Side-chain substitutions in a minibinder against a bleomycin resistance protein

The target is a bleomycin resistance protein from Pseudomonadota, or possibly one domain of it. Its site combines a short helix and the adjoining loop, a strand bearing tryptophan and histidine, and further loops with aromatic and acidic side chains.

Target sequence: MRSNSVFKCVSGITKEFILNQTVIPQLRIISATVSLPFYVEGLGFSVDWKHQFEPSFPLFIQLTRKDQVIFLTEHTGDCQVGGAVYFIVPDVDNCYSEFTNRGITTIEAPQDTPWGTREMVVTDPDGNRLRFATH

Starting binder, 72 residues: QSRMERTLGQLSRFLIRQNPGGTLLSADEAEAIMAEHFRQRGESFDTSRRRDRRLFDIFFHLHYLAYDEKNQ

Modelled complex:
């Protein structure tokens, strides 16, 4: 059951409620009004679901990009701004081209590292650092 | 719009009606409220099943966050 084919065969109700990913990074955001355009339109994430108990309450959001899942939270007691996530991707230069073509400007362009990866850093509106790396 | 989003929204509105004082529910109380919500809709809810356990964990966490935010 560790095969990605089992995950892809699961659809509908089960997929929406059960994730293949067992560790899910969570990032603090100040305002989804600002952050959602950045993540969705700029970085190509999809909103899986979002939640608030009442219209003025903080939002909690699940996002997915290329089968990689993160949470965003407006809740002040949940976590703090300035978090970091490390995404392993097949081709960081393609990500760079995609993000810049979508209008993202807060990118430190891909560079080769001394330890044999190629990496870039994207900084979101709240100072969260999204590092994308090709191994 | 997603089924998860609709389900969480329905549960939230139901919890608000069942807990008008806005107290922090115990895990057992939250589970009972969720079970009653699904029972009223003719649906099964059984936290021994992975899907329902996951939904309970997410919803109870969200309840806790909302309570904590409101009472800070």
């Amino acid at each position: 059951m560790r095969s990605n084919s089992v995950f892809k065969c699961v659809s509908g109700i089960t997929k929406e409620f059960i994730l293949n990913q067992t560790v899910i990074p969570q990032l603090r955001i100040i305002s989804a009004t600002v952050s959602l355009p950045f993540y969705v339109e700029g970085l190509g994430f999809s909103v899986d679901w979002k939640h608030q108990f009442e219209p003025s309450f903080p939002l909690f959001i699940q996002l997915t990009r290329k089968d990689q899942v993160i949470f965003l939270t407006e809740h002040t007691g949940d976590c703090q701004v300035g978090g970091a996530v490390y995404f392993i991707v097949p081709d960081v230069d393609n990500c760079y081209s995609e993000f810049t073509n979508r209008g993202i400007t807060t990118i430190e362009a891909p560079q080769d590292t001394p330890w044999g990866t190629r990496e870039m850093v994207v900084t979101d509106p709240d100072g969260n650092r999204l590092r994308f790396a090709t191994h | 719009q997603s089924r998860m989003e609709r389900t969480l929204g329905q549960l939230s509105r139901f919890l608000i009606r069942q807990n008008p004082g806005g107290t922090l529910l115990s895990a057992d109380e939250a589970e009972a409220i969720m079970a009653e919500h699904f029972r009223q809709r003719g649906e099964s809810f059984d936290t021994s099943r992975r899907r329902d356990r996951r939904l309970f964990d997410i919803f109870f966490h969200l309840h806790y966050l909302a309570y904590d935010e409101k009472n800070q």

The binder's first helix lies along target W49, K50 and H51, while its third helix reaches from target F17 across to F57, F60 and D78. All structures here are predictions and every verdict on binding is computed from them, so nothing is measured. Each design is made from, and compared with, the best one so far, called the baseline.

1. What does E to Y at position 69 do? Predicted affinity rises sharply, and this design becomes the baseline. The glutamate, in the third helix, touches target P58 and hydrogen bonds to T76, whereas the tyrosine lies against both F57 and P58. An aromatic ring probably suits this nonpolar loop surface better than a carboxylate. Elsewhere, binder H61 gains a hydrogen bond to target D78, and binder R50 leaves target I18.

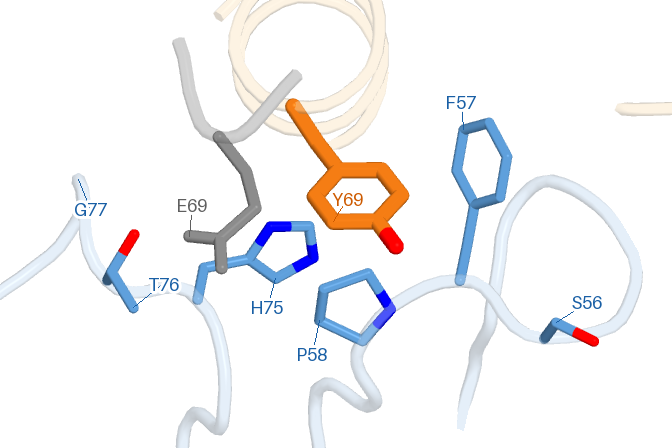
E to Y at position 69, with the old side chain gray, the new one orange, and target residues including F57, P58 and T76 blue. These views use one predicted model apiece and draw its polar contacts as dashes; the text goes by what most predictions agree on, which may be fewer bonds.

2. Does S to N at position 44 matter? Predicted affinity is essentially unchanged, and the baseline stays. Neither side chain in this binder loop keeps contact with the target, which likely explains the indifference.

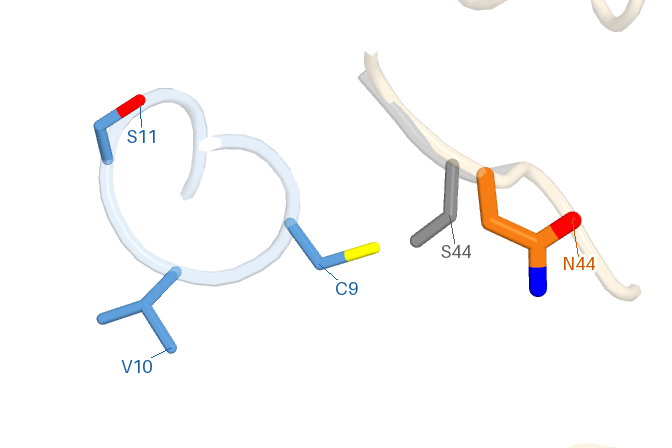
S to N at position 44, with target C9, V10 and S11.

3. How does L to Y at position 62 fare? It is computed to be strongly unfavorable, so leucine stays. From the third helix, leucine rests against target H51 and F60. Tyrosine keeps only F60, the binder shifts on the target, and binder L65 and E5 lose their contacts with target F60 and W49, respectively. The larger, more polar ring seems not to fit the space that leucine fills.

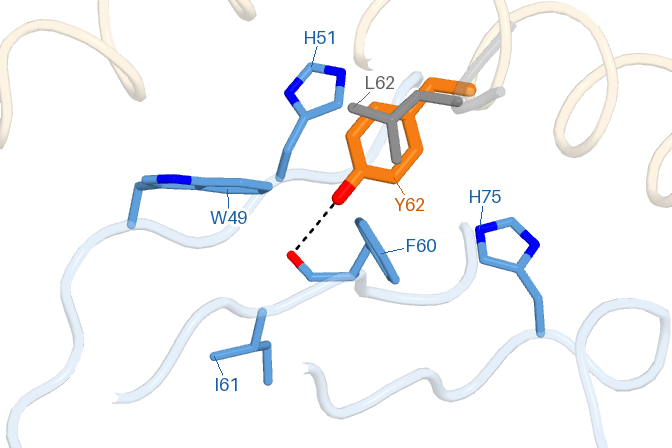
L to Y at position 62, with target residues including W49, H51 and F60.

4. What follows from R to I at position 51, R to F at position 54 and F to Y at position 59 together? Predicted affinity falls steeply, and none is kept. Along the third helix, residue 51 trades target I18 for T14, and residue 54 goes from grazing the loop around target L19 to contacting F17 and I24. Residue 59 loses target F53 and finds no lasting partner. That lost aromatic contact may matter, but the three effects cannot be separated.

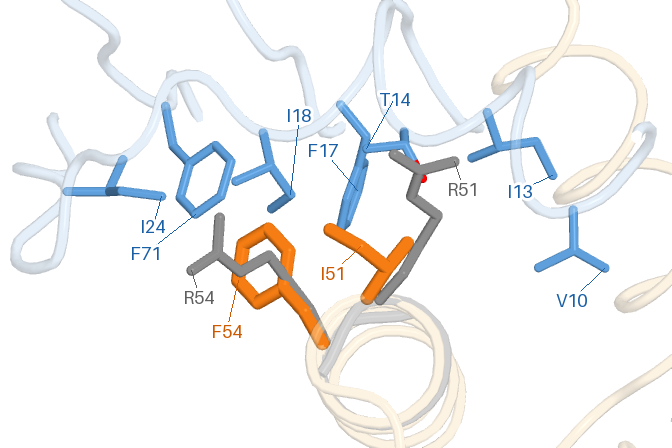
R to I at position 51 and R to F at position 54, with target residues including T14, F17, I18 and I24.

5. What about R to Q at position 54 alone? Predicted affinity rises, and the glutamine joins the baseline. Where arginine only brushes target I18, L19 and Q21, glutamine settles against F17 and I18 and hydrogen bonds to the I18 backbone. Binder R50 also gains contact with target L19, including a hydrogen bond to its backbone. The shorter, neutral amide appears well placed to pair with this loop's main chain.

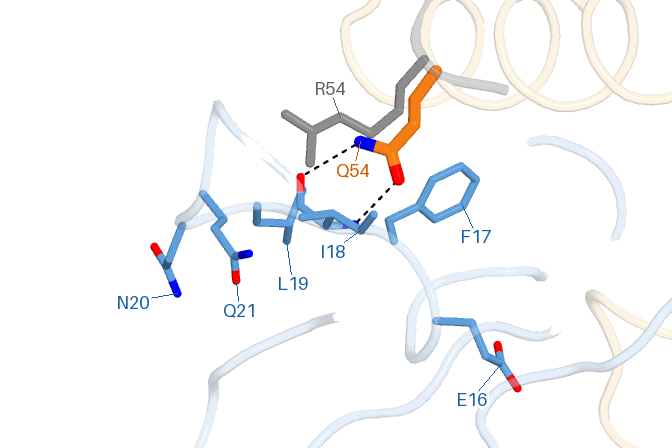
R to Q at position 54, with target residues including F17, I18 and L19.

6. What comes of combining A to E at position 27, Y to Q at position 64 and K to R at position 70? The combination is computed to be favorable, and all three substitutions enter the baseline. Positions 27 and 64 have no stable target contact before or after. Arginine at 70, like lysine, forms a salt bridge with target E54 and touches F57, while binder Q72 loses a hydrogen bond to target T76. The contacts do not explain the gain, and no single substitution can be credited.

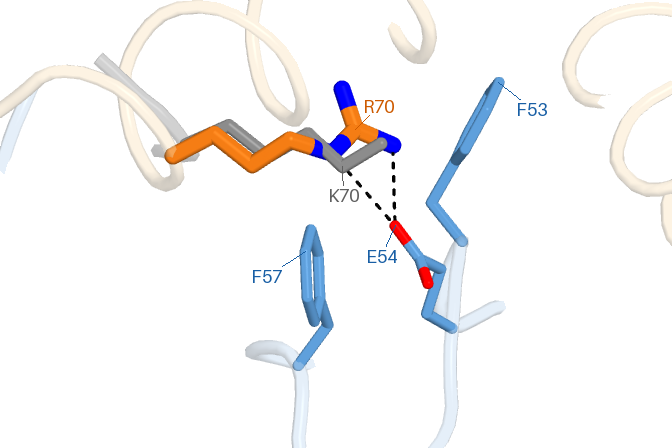
K to R at position 70, with target F53, E54 and F57.

7. How does the interface respond to Y to R at position 69? Predicted affinity falls sharply, and tyrosine is retained. Arginine gives up the contacts with target F57 and P58 without forming lasting new ones. The binder moves, and its R70 loses the salt bridge to target E54. Since glutamate also ranks far below tyrosine here, this patch seems to prefer a ring to a flexible side chain of either charge.

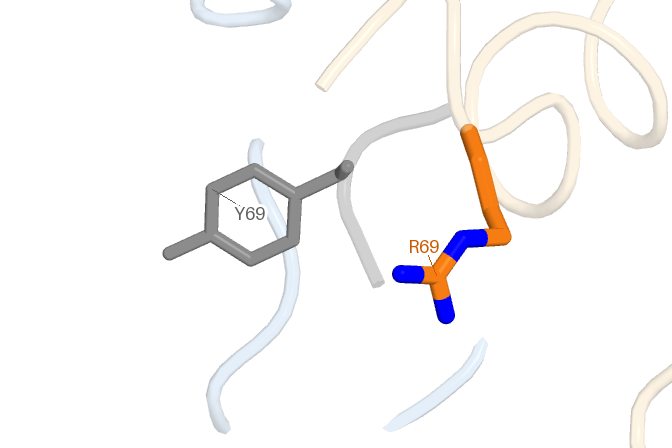
Y to R at position 69, with the old binder laid onto the new pose and no target residue near enough to draw.

8. What is the effect of I to T at position 58? It is computed to be unfavorable and is not carried forward. Both side chains reach target W49 from the third helix, but threonine is smaller and brings a hydroxyl, so it probably makes a poorer partner for the indole ring. Binder residues 2 to 4 also lose contacts with target I13 and E16.

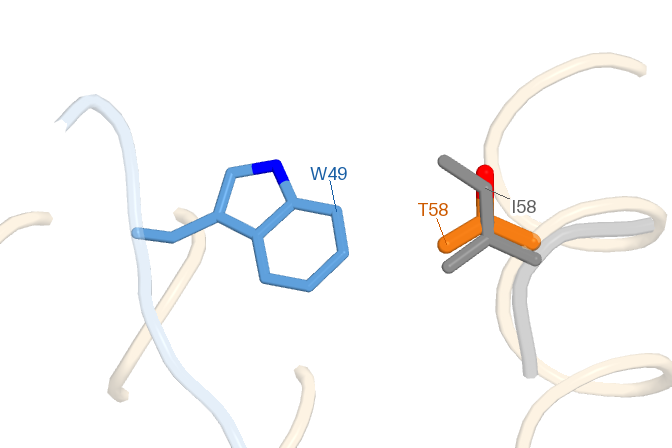
I to T at position 58, with target W49.

9. What happens with Q to R at position 54, which restores the starting residue? Predicted affinity falls, so glutamine remains. Arginine touches target L19 and hydrogen bonds to its backbone, but it gives up glutamine's contacts with F17 and I18 and the bond to the I18 backbone. This agrees with design 5 and suggests that a hydrogen bond elsewhere on the loop does not replace glutamine's fit.

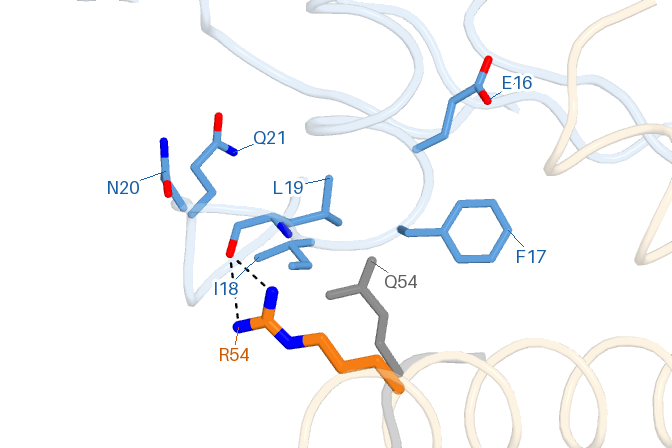
Q to R at position 54, with target residues including F17, I18 and L19.

10. Does L to T at position 65 make a difference? The substitution is computed to be unfavorable, and the baseline holds. Leucine, in the third helix, spans target F60, H75 and D78, while threonine reaches only the last two. The likely cost is the lost hydrophobic contact with F60, perhaps together with threonine's weaker tendency to form a helix.

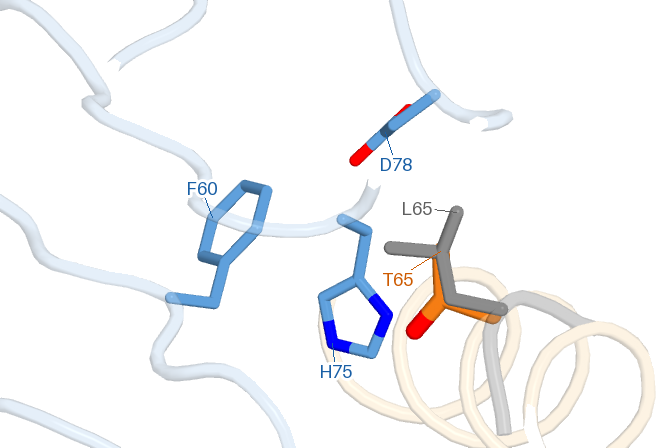
L to T at position 65, with target F60, H75 and D78.

11. In the first helix, what does E to Y at position 5 do? Predicted affinity falls a long way, and glutamate stays. Both residues lie against target W49 and K50, but only glutamate hydrogen bonds to the K50 backbone. Binder S2 and M4 also lose contacts with target E16, as does binder I16 with target E54. The bulky ring may unsettle the helix as well as removing a bond to the strand.

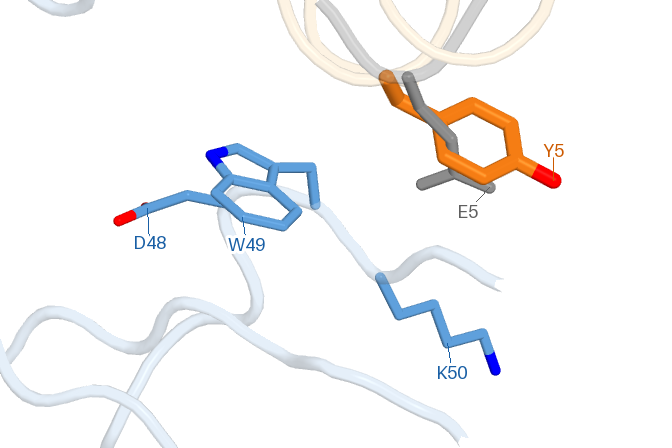
E to Y at position 5, with target D48, W49 and K50.

12. And E to M at position 5? Predicted affinity falls, though less than with tyrosine, and the substitution is dropped. Methionine keeps the contacts with target W49 and K50 but lacks glutamate's hydrogen bond to the K50 backbone. Nonpolar contact alone seems insufficient here, even from a flexible side chain.

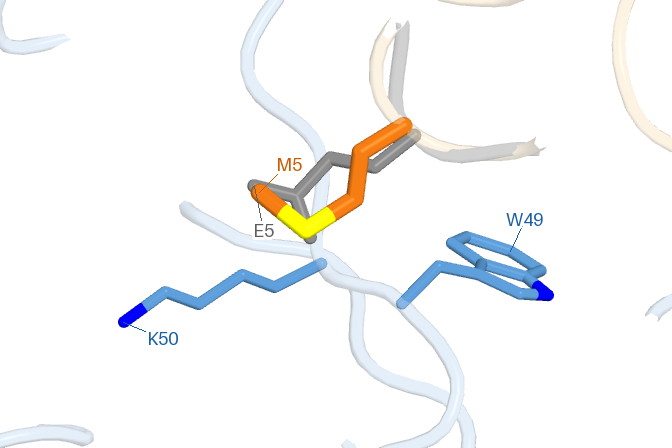
E to M at position 5, with target W49 and K50 and the old binder laid onto the new pose.

13. How does R to W at position 50 compare? Predicted affinity holds about level, leaving the baseline as it is. Arginine, in the third helix, touches target L19 and hydrogen bonds to its backbone. Tryptophan loses that bond but covers both F17 and L19, so added nonpolar contact may offset the loss.

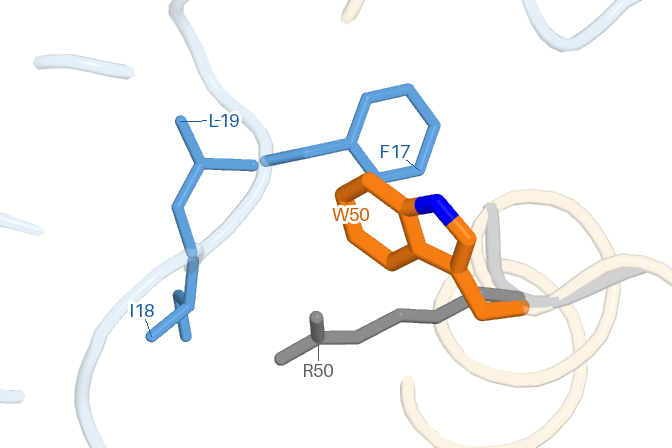
R to W at position 50, with target F17, I18 and L19 and the old binder laid onto the new pose.

14. What results from A to M at position 66? It is computed to be unfavorable, so alanine is kept. The small methyl group on the third helix meets target F53 and F57, whereas methionine meets only F53. Binder L15 and I16 also lose target F53, and binder L8 loses target H51. The longer side chain may crowd the site and push the first helix away.

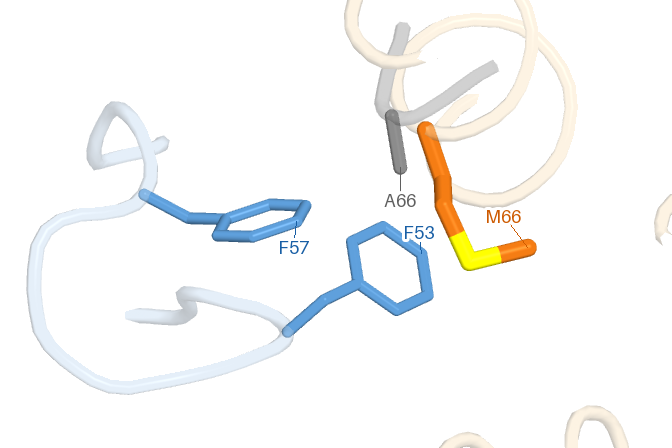
A to M at position 66, with target F53 and F57.

15. Does A to R at position 32 alter the prediction? It is computed to be about neutral, and the baseline stands. This position in the second helix has no lasting target contact with either residue, so the added length and charge apparently have little to act on.

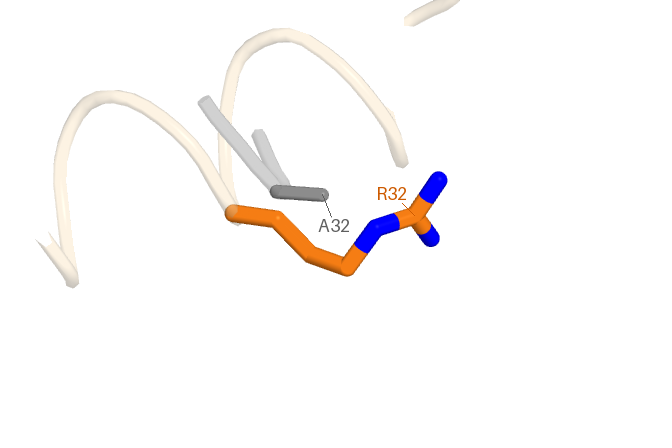
A to R at position 32, with no target residue near enough to draw.

16. What do R to A at position 3, L to F at position 15 and L to V at position 55 do together? Predicted affinity stays much the same, and none is adopted. In the first helix, residue 3 moves from target I13 to T14, and residue 15 keeps target F53. In the third, valine contacts target I13 and F17, where leucine only skims F17. Binder Q54 loses target F17 but gains L19. These changes may each be small or may cancel.

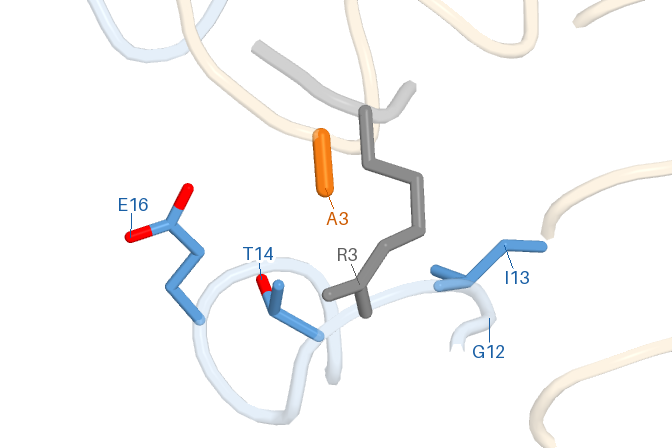
R to A at position 3, with target G12, I13, T14 and E16.

17. How does E to Q at position 5 fare? Predicted affinity is about unchanged, and glutamate stays in the baseline. Glutamine preserves both the contacts with target W49 and K50 and the hydrogen bond to the K50 backbone. Set beside tyrosine and methionine, which lose that bond and rank lower, it suggests that the hydrogen bond matters more than the negative charge.

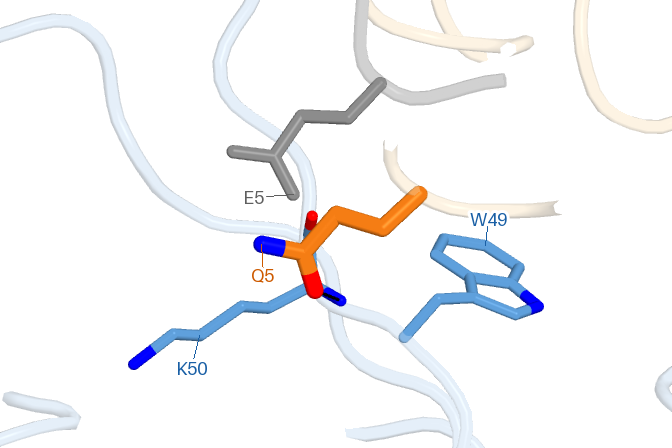
E to Q at position 5, with target W49 and K50.

18. What is the joint effect of H to S at position 61, L to H at position 65 and Y to F at position 69? The set is computed to be strongly unfavorable and is discarded. Serine at 61 loses the contact with target F60 and the hydrogen bond to D78. Histidine at 65 bonds to target D78 and still touches H75, but it too loses F60. Phenylalanine at 69 keeps target F57 and P58. Uncovering F60 is a plausible cause, in line with design 10, although no substitution is isolated here.

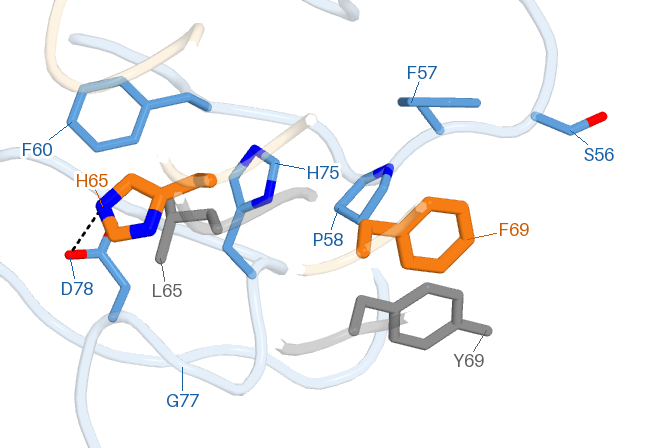
L to H at position 65 and Y to F at position 69, with target residues including F57, P58, F60, H75 and D78.

19. What happens with L to I at position 8, R to A at position 50 and R to D at position 70? Predicted affinity falls steeply, and the baseline is retained. Isoleucine keeps leucine's contacts with target W49 and H51, while alanine loses the hold on target L19. Aspartate still touches target F57 but loses the salt bridge with E54, which it may repel. Binder F59 and H63 also come away from target F53. Any of the three substitutions could contribute.

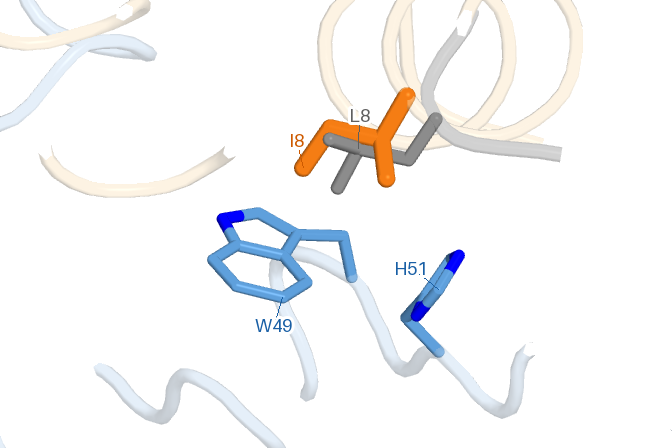
L to I at position 8, with target W49 and H51.

The best design overall is design 6, with a confidently modelled interface and a predicted affinity far above that of the start. It carries E to Y at position 69, R to Q at position 54, A to E at position 27, Y to Q at position 64 and K to R at position 70.

Final binder: QSRMERTLGQLSRFLIRQNPGGTLLSEDEAEAIMAEHFRQRGESFDTSRRRDRQLFDIFFHLHQLAYDYRNQ

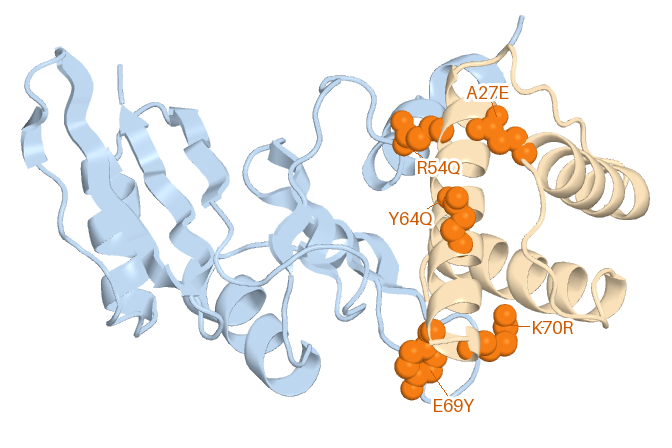
The whole final complex, with the target pale blue, the binder pale orange, and side chains that differ from the start as orange spheres.

Against this target, the predictions favor a binder that covers the aromatic side chains with closely sized nonpolar groups. On the third helix, that means tyrosine at 69 against target F57 and P58, leucines at 62 and 65 against F60, isoleucine at 58 against W49, and a small alanine at 66 beside F53 and F57.

They also favor polar side chains that reach the target's backbone: glutamine at 54 for target I18, and glutamate or glutamine at 5 for target K50. Binder H61 and R70 pair with target D78 and E54, though neither position is varied alone. Positions 32, 44 and 50 tolerate the single substitutions tried.

The predictions argue against a charged residue at 69, extra bulk at 62 or 66, threonine at 58 or 65, arginine at 54, and side chains at 5 that give up the hydrogen bond to the target's strand.